# Mutating a nanobody against a fungal CFEM domain

A helix-borne tyrosine, offering both an aromatic face and a hydroxyl group, was the most distinctive residue of the site studied here. The target was an extracellular membrane protein containing a CFEM domain, from leotiomyceta, and the binder was a nanobody of 122 residues. None of the designs was made or assayed, and all structures and binding effects are computed.

Target sequence: MKAFFVALLALPTTLAAPLASEFPMQSLECTCMNAAGETRASGICQYLGGLLNSPGEWCFRAVSWAPAMDTVFNNEKCAEMWGSEWKKGFCKPVTLCQGLGGPDYYTPC

Starting nanobody: QVQLQESGGGLVQAGGSLRLSCAASGTISSDDAMGWYRQAPGKEREFVATIIGSRLTFYADSVKGRFTISRDNAKNTVYLQMNSLKPEDTAVYYCAVLIPRDRLRGRFTLYWGQGTQVTVSS

The two are predicted to dock like this:
């Protein structure tokens, strides 16, 4: 029978808690879109802790304290921000890695 | 340079209400974003609400319908009305202002207040 129950296995649980952020991370990048397929997110994106991914204007969550961008770029908010011609909120997957500022800062990868 | 002073925090029973205020000193455009973030012990700082200009508002899903952000641009002051408070709302609440340095390059400076404690007892 096992004389000791793996005190080392208990330690990885404690060590894993300080490493809450895992990269690469799956996230969403979002925009408001018109009928022509043009994208608009600039200004609002940065005010909410986002940055733009190129090409076009796709807002990704750039810092850990920012909201999830799909909660921001919905149809109601897009119409409110840019008017009825821009009322379609649209999101697509983006992979994020740790940015230069540390684990709370994100960048597309 | 911007300095932020929060007030209005305190101890309140669950179901109660508090109103937070944050006065900004220094130069702020009426189009700049002012907002509220919170951090509970042992947790990451999280978004609560932001107002851009006088009327464009955004809320975390966890506070929608209970919290209302508003702004008095003449006083450079942002408010957070917190109703139907829950123990889960217990945190230090930080005022923040985001000021553009270079809109073309997307460079912004974020200013934080020192925080005000909100404690919601069950």
């Amino acid at each position: 029978m096992k004389a000791f129950f793996v005190a080392l296995l208990a330690l990885p649980t404690t060590l894993a808690a300080p490493l809450a952020s895992e990269f690469p991370m799956q996230s969403l990048e979002c925009t408001c879109m018109n009928a022509a397929g043009e994208t608009r997110a600039s200004g609002i994106c940065q005010y909410l802790g986002g940055l733009l991914n190129s090409p076009g204007e796709w807002c990704f969550r750039a810092v850990s304290w920012a909201p999830a961008m799909d909660t921001v770029f919905n149809n109601e908010k897009c119409a409110e921000m840019w008017g009825s011609e821009w009322k379609k909120g649209f999101c697509k997957p983006v992979t994020l890695c740790q940015g230069l500022g540390g684990p709370d800062y994100y960048t597309p990868c | 340079q911007v300095q932020l002073q929060e007030s209005g925090g305190g101890l309140v029973q669950a179901g109660g209400s508090l109103r937070l205020s944050c006065a900004a000193s220094g130069t702020i455009s009426s189009d700049d974003a002012m907002g509220w973030y919170r951090q509970a012990p042992g947790k990451e700082r999280e978004f609560v609400a932001t107002i851009i200009g006088s009327r464009l508002t955004f809320y975390a899903d966890s506070v929608k319908g209970r919290f209302t952000i508003s702004r008095d641009n003449a006083k450079n002051t942002v408010y957070l009305q917190m109703n139907s408070l829950k123990p889960e709302d217990t945190a230090v609440y930080y005022c923040a202002v985001l000021i553009p340095r270079d809109r073309l390059r997307g460079r912004f400076t974020l200013y934080w207040g020192q925080g005000t404690q909100v404690t919601v007892s069950s």

Numbering runs sequentially along each chain rather than following an antibody scheme. In the starting model, all three binding loops (CDR1, CDR2 and CDR3) met that tyrosine, Tyr47. The binder's Tyr37, Leu110 and Trp112 lay against the target's Trp65, while its Phe47 and Phe58 touched the target's Leu48. The starting design served as the first lead, and each round mutated the current lead. Mutated residues always belong to the binder.

Round 1. Following Asp32 to Ile and Ala33 to Trp in CDR1, Ile52 to Met in CDR2 and Leu110 to Tyr in CDR3, predicted affinity turned out far lower. The first three positions had contacted the target's Tyr47, Asp32 through a hydrogen bond, and Leu110 had rested on its Trp65. No reliable binding mode emerged. Added bulk may have crowded the site, but no single mutation could be blamed.

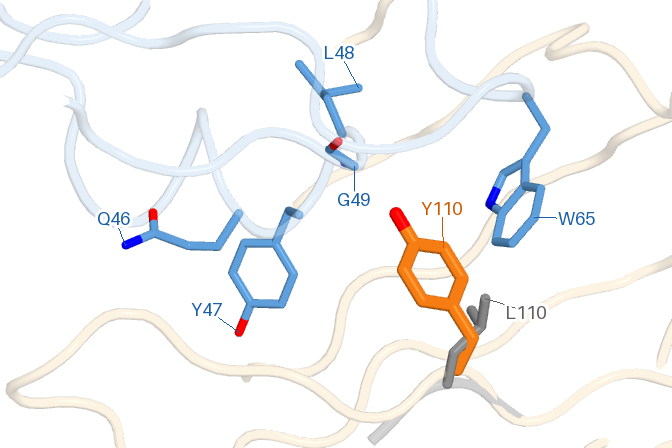
Leu110 to Tyr, overlaid on the earlier pose near Trp65 and Tyr47, with the old side chain gray, the new one orange and target residues blue. Only one of the repeated predictions is pictured each time, with dashes for its possible hydrogen bonds; only those that persist from model to model count as bonds in the text.

Round 2. With Asp32 to Glu alone, predicted affinity fell far below that of the current lead. Aspartate had hydrogen-bonded to the target's Tyr47, whereas the variant could not be placed with confidence. The charge was conserved, so one extra methylene was apparently enough to upset the fit.

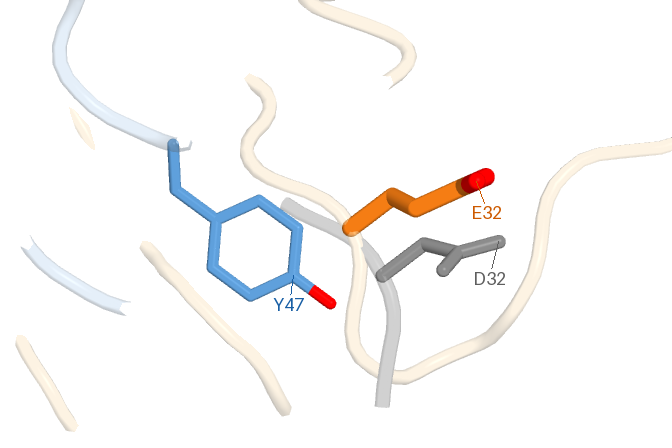
Asp32 to Glu, beside the target's Tyr47.

Round 3. For the variant carrying Thr50 to Gly and Ile52 to Phe, both in CDR2, modelled binding seemed much weaker than for the current lead. Thr50 had touched the target's Leu48 and Ile52 its Tyr47, and the new complex was too uncertain to interpret. Either the missing side chain or the added ring could have spoiled the packing.

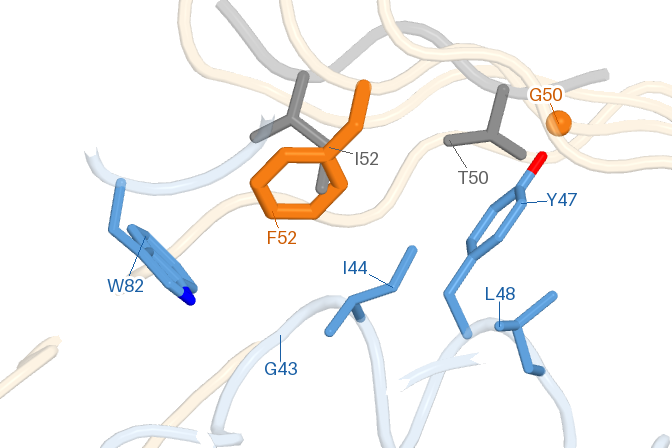
Thr50 to Gly and Ile52 to Phe, with the target's Ile44, Tyr47 and Leu48.

Round 4. Asp31 to Val, Ile52 to Phe, Pro100 to Asp and Arg103 to Gln were evaluated together, and the result was predicted to bind far more loosely. All four original residues had met the target's Tyr47: Asp31 through a backbone hydrogen bond, Ile52 by packing, Pro100 only faintly and Arg103 through a hydrogen bond. No dependable pose was found. Phe52, shared with round 3, was a suspect but was never tried alone.

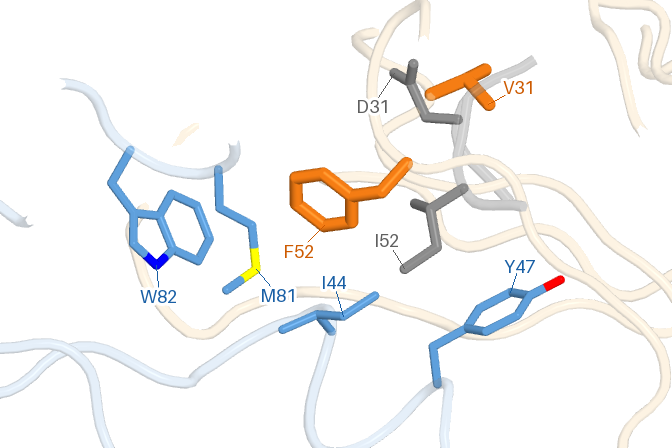
Asp31 to Val and Ile52 to Phe, near the target's Ile44, Tyr47 and Met81.

Round 5. Computed affinity following Ala33 to His turned out far lower. The alanine methyl had sat against the target's Tyr47, and histidine left no credible complex. There was probably too little room for a ring at this point.

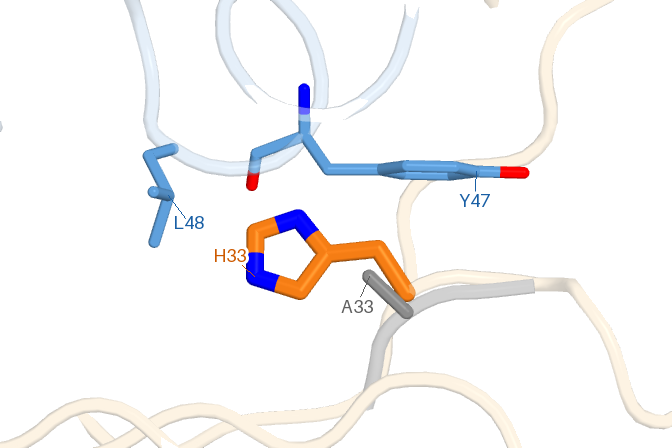
Ala33 to His, overlaid on the earlier pose beside the target's Tyr47 and Leu48.

Round 6. Arg55 to Tyr in CDR2, paired with Phe108 to Leu in CDR3, greatly diminished predicted affinity. Position 55 only grazed the target's Glu80, before and after. Phe108 had covered the target's Gln46 and Tyr47, while leucine reached only Gln46. Lost aromatic surface was a plausible cause, although the two mutations were not separated.

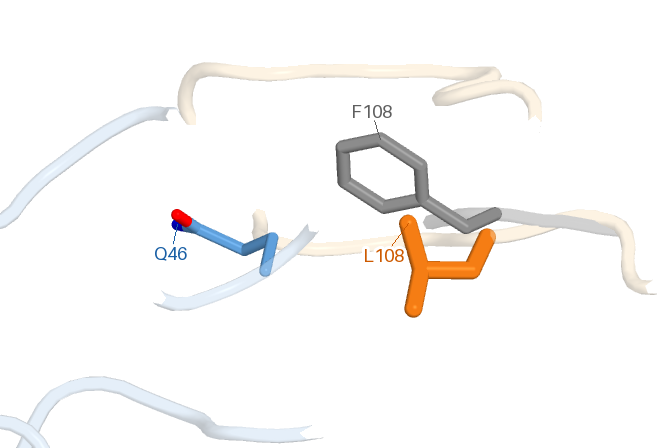
Phe108 to Leu, with the old binder overlaid on the new pose near the target's Gln46.

Round 7. Binding of the Gly106 to Pro variant was predicted to be stronger, and it became the current lead. Glycine had brushed the target's Gln46 and Leu51, and proline made no lasting contact, so the effect was presumably indirect, through the shape of CDR3. In that loop, Leu98 gained contact with the target's Trp65, Pro100 with Gln46 and Phe108 with Gly49. Meanwhile Asp32 and Phe108 lost their hold on the target's Tyr47, and Phe58 left its Met81.

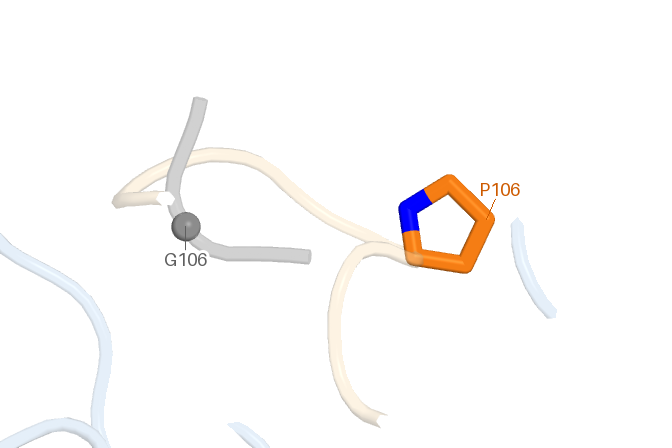
Gly106 to Pro, with the old binder overlaid on the new pose and no target residue near enough to draw.

Round 8. Ala33 to Ser, Leu56 to Glu, Asp102 to Tyr and Arg105 to Phe together gave a far looser binder in the prediction. Several contacts were new: Ser33 added a hydrogen bond to the backbone of the target's Tyr47, and in CDR3, Tyr102 settled on the target's Gln46 and Phe105 on its Leu100. However, the pose shifted and the binder's Phe47 left the target's Leu48. Where Leu56 of CDR2 had rested on the target's Glu80, glutamate barely reached it and may have been repelled.

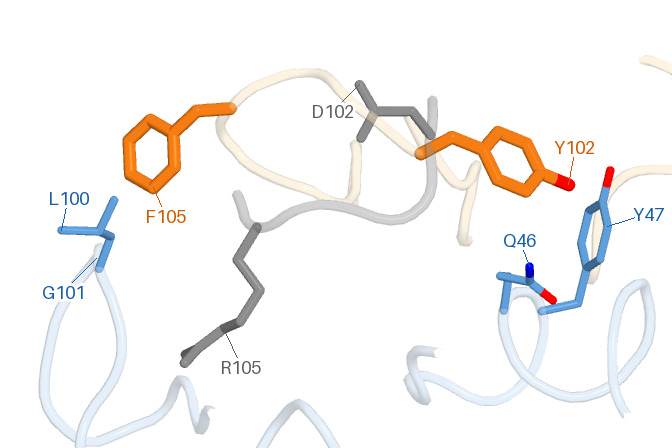
Asp102 to Tyr and Arg105 to Phe, with the old binder overlaid on the new pose near the target's Gln46, Tyr47 and Leu100.

Round 9. After Thr50 to Glu, predicted affinity turned out far lower than for the current lead. Both residues lay against the target's Leu48, so the contacts alone did not explain the loss. Placing a larger, charged group against a leucine was a likely cost.

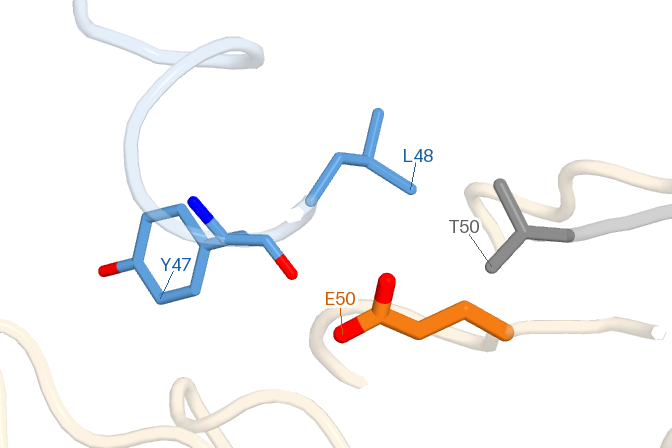
Thr50 to Glu, beside the target's Tyr47 and Leu48.

Round 10. With Arg103 to Gly and Pro106 to Asn in CDR3, computed affinity improved, and both mutations were carried forward. Arg103 had by then only skimmed the target's Gln46 and Leu52, and glycine made no stable contact. Asn106, unlike proline, came lightly against the target's Leu51. These small differences did not account for the gain.

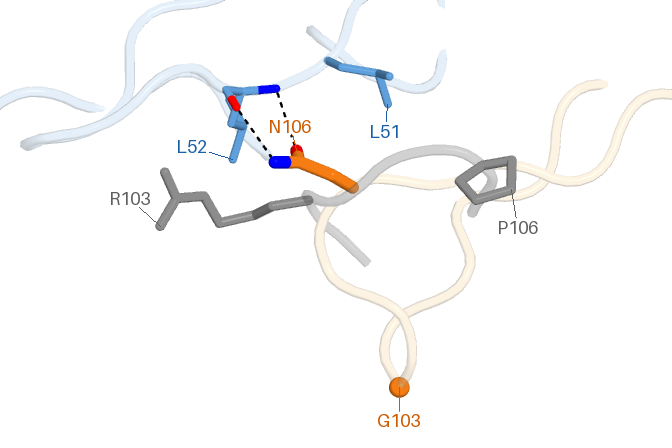
Arg103 to Gly and Pro106 to Asn, with the old binder overlaid on the new pose near the target's Leu51 and Leu52.

Round 11. For the variant combining Asp31 to Ser, Asp32 to Asn, Gly103 to Ile and Leu110 to Val, predicted binding strength was higher, making it the current lead. Ser31 gave up a backbone hydrogen bond to the target's Tyr47, but Asn32 both hydrogen-bonded to that tyrosine and lay against it, where aspartate had been left barely in reach. A neutral amide of the same length may have suited the ring better. Position 103 stayed clear of the target, and Val110 kept the contact with its Trp65. Credit could not be divided from this round alone.

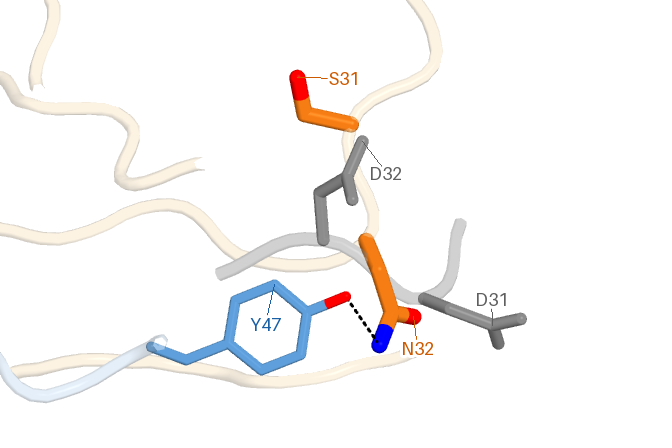
Asp31 to Ser and Asp32 to Asn, near the target's Tyr47.

Round 12. Leu56 to Arg was evaluated next, and the resulting binder was expected to be far looser than the current lead. Leucine had covered the target's Glu80 and Met81. Arginine might have paired with the glutamate, yet no trustworthy pose was obtained. Taken with round 8, this suggested that nonpolar packing mattered more here than charge of either sign.

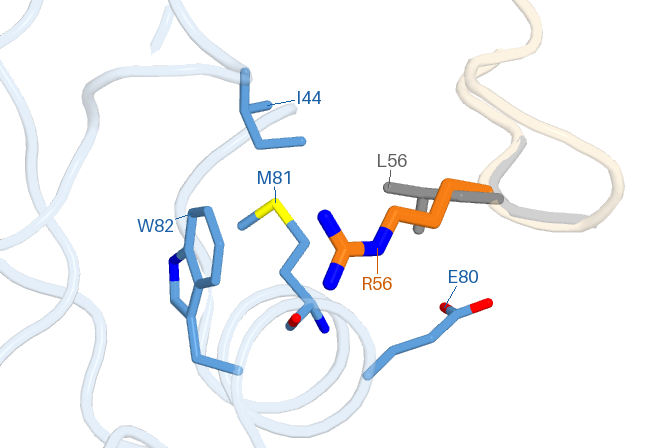
Leu56 to Arg, overlaid on the earlier pose near the target's Ile44, Glu80 and Met81.

Round 13. Predicted affinity following Pro100 to Asp was about unchanged, and the mutation was not kept. Aspartate preserved proline's contact with the target's Tyr47 but not with Gln46. The binder's Ile103 now reached both, and its Phe58 replaced Ile52 against the target's Ile44, while Leu98 lost the target's Leu48. Gains and losses appeared to cancel.

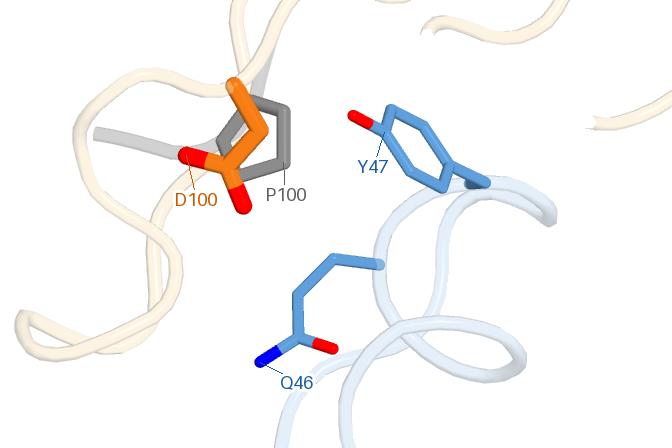
Pro100 to Asp, beside the target's Gln46 and Tyr47.

Round 14. With Ile52 to Leu and Ile103 to Pro, modelled affinity was roughly retained, and the current lead stood. Leucine met the target's Ile44 and Tyr47 just as isoleucine had, and the binder's Phe58 also reached Ile44. Neither residue at 103 engaged the target. Position 52 seemed to accept another aliphatic side chain of equal size.

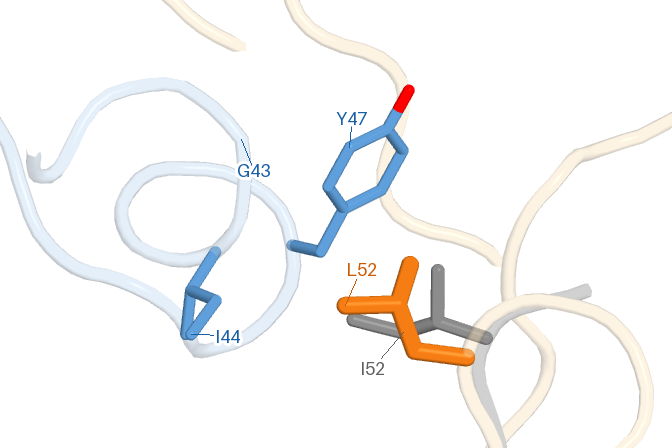
Ile52 to Leu, with the target's Gly43, Ile44 and Tyr47.

Round 15. Binding of the variant with Asn32 to Trp, Thr50 to Tyr, Phe58 to Ile and Leu98 to Phe seemed far weaker in the prediction. The original residues had together covered the target's Tyr47, Leu48 and Trp65, with Phe58 of CDR2 extending to Val72, Lys77 and Met81. The variant had no well-defined pose. Crowding by the new rings and loss of the ring at 58 were both possible causes.

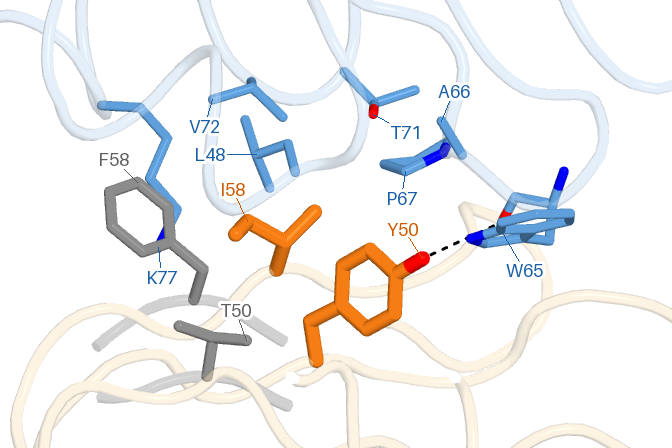
Thr50 to Tyr and Phe58 to Ile, among the target's Leu48, Trp65, Val72 and Lys77.

Round 16. Val110 to Leu, a return to the starting residue, was predicted to give a far looser binder. Although larger, leucine scarcely touched the target's Trp65, on which valine had rested. The binder's Leu98 lost the target's Leu48 and Trp65, and Pro100 lost Gln46, despite new contacts from Leu98 to Gln46 and Phe58 to Ile44. Framework Glu44 also approached the target's like-charged Asp104. This reversal isolated valine's value in the current lead, where its compact shape probably let CDR3 seat closely.

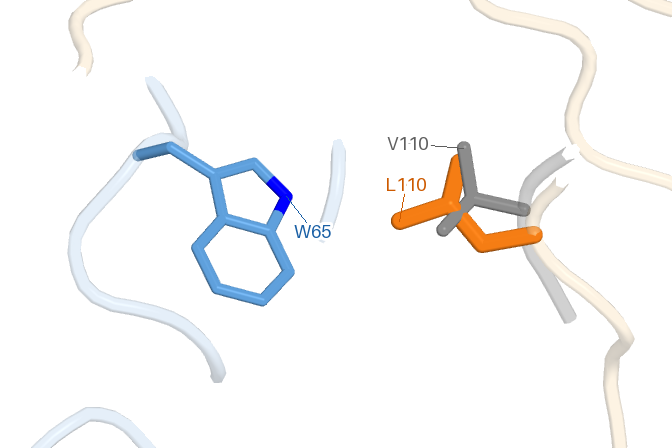
Val110 to Leu, beside the target's Trp65.

Round 17. Following Phe58 to Trp and Phe108 to Met, computed affinity turned out about the same, and neither mutation was adopted. Trp58 kept the target's Leu48, Val72 and Lys77, exchanged Met81 for Ile44, and hydrogen-bonded to the backbone of Val72. Met108 held the target's Gly49 and Leu51 but not Val63 or Trp65, which phenylalanine had also covered. The binder's Ile52, Leu56 and Leu98 lost some packing too, so the new bond may have offset losses elsewhere.

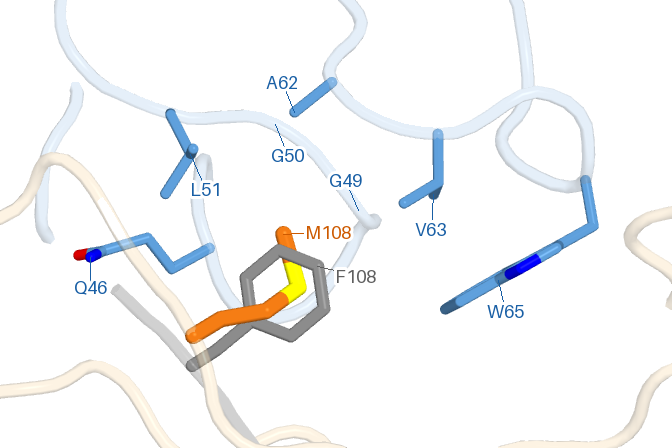
Phe108 to Met, among the target's Gly49, Leu51, Val63 and Trp65.

Round 18. With Asn32 to Thr, Pro100 to Phe, Asn106 to Asp and Phe108 to Pro, predicted affinity diminished, and the current lead was retained. Phe100 maintained contact with the target's Gln46 and Tyr47, but the other three mutated positions disengaged. Asn32's bond to the target's Tyr47 disappeared, as did Phe108's broad contact and Asn106's grip on the target's Leu51 and Leu52, which had included a hydrogen bond to the Leu52 backbone. Aspartate cannot donate such a bond as an amide can. New contacts from Ile103 to the target's Gln46 evidently did not compensate.

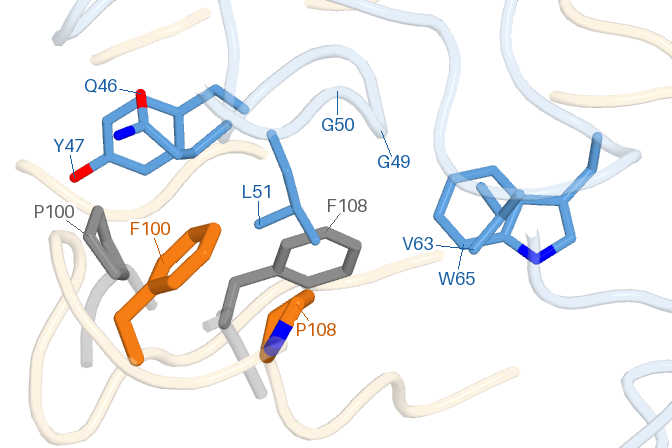
Pro100 to Phe and Phe108 to Pro, near the target's Gln46, Tyr47, Leu51 and Trp65.

The best design overall was that of round 11, which had a confidently modelled interface and was predicted to bind far better than the start. Its net mutations were Asp31 to Ser, Asp32 to Asn, Arg103 to Ile, Gly106 to Asn and Leu110 to Val.

Final nanobody: QVQLQESGGGLVQAGGSLRLSCAASGTISSSNAMGWYRQAPGKEREFVATIIGSRLTFYADSVKGRFTISRDNAKNTVYLQMNSLKPEDTAVYYCAVLIPRDILRNRFTVYWGQGTQVTVSS

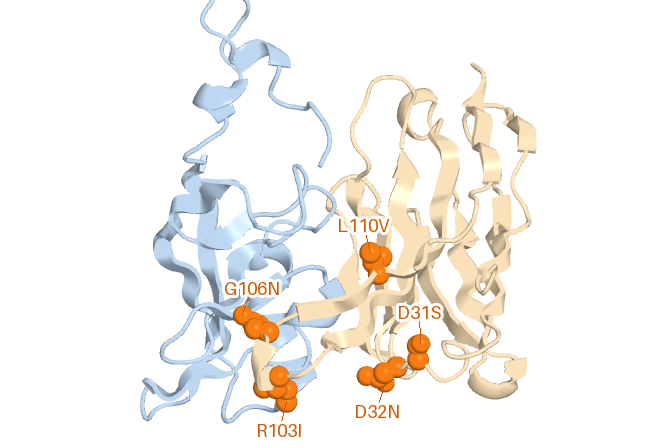
The final complex, with the target pale blue, the binder pale orange and side chains that differ from the start as orange spheres.

The predictions favored a close, largely uncharged fit around the target's Tyr47, Leu48 and Trp65. At Tyr47, they favored a short amide at binder position 32, a small residue at 33 and isoleucine or leucine at 52. Leu48 was served by the binder's Thr50, Leu98, framework Phe47 and an aromatic residue at 58. At Trp65, compact Val110 was preferred to leucine, alongside the unmutated framework residues Tyr37, Arg45, Phe47 and Trp112. Toward the edges, the favored design placed Leu56 on the target's Glu80 and Met81, Asn106 on its Leu51 and Leu52, and Phe108 across Gly49, Leu51, Val63 and Trp65, while positions 100 and 103 tolerated some change. The clearest things to avoid, according to the predictions, were glutamate at 32 or 50, a ring at 33, arginine at 56 and, in the final setting, leucine at 110.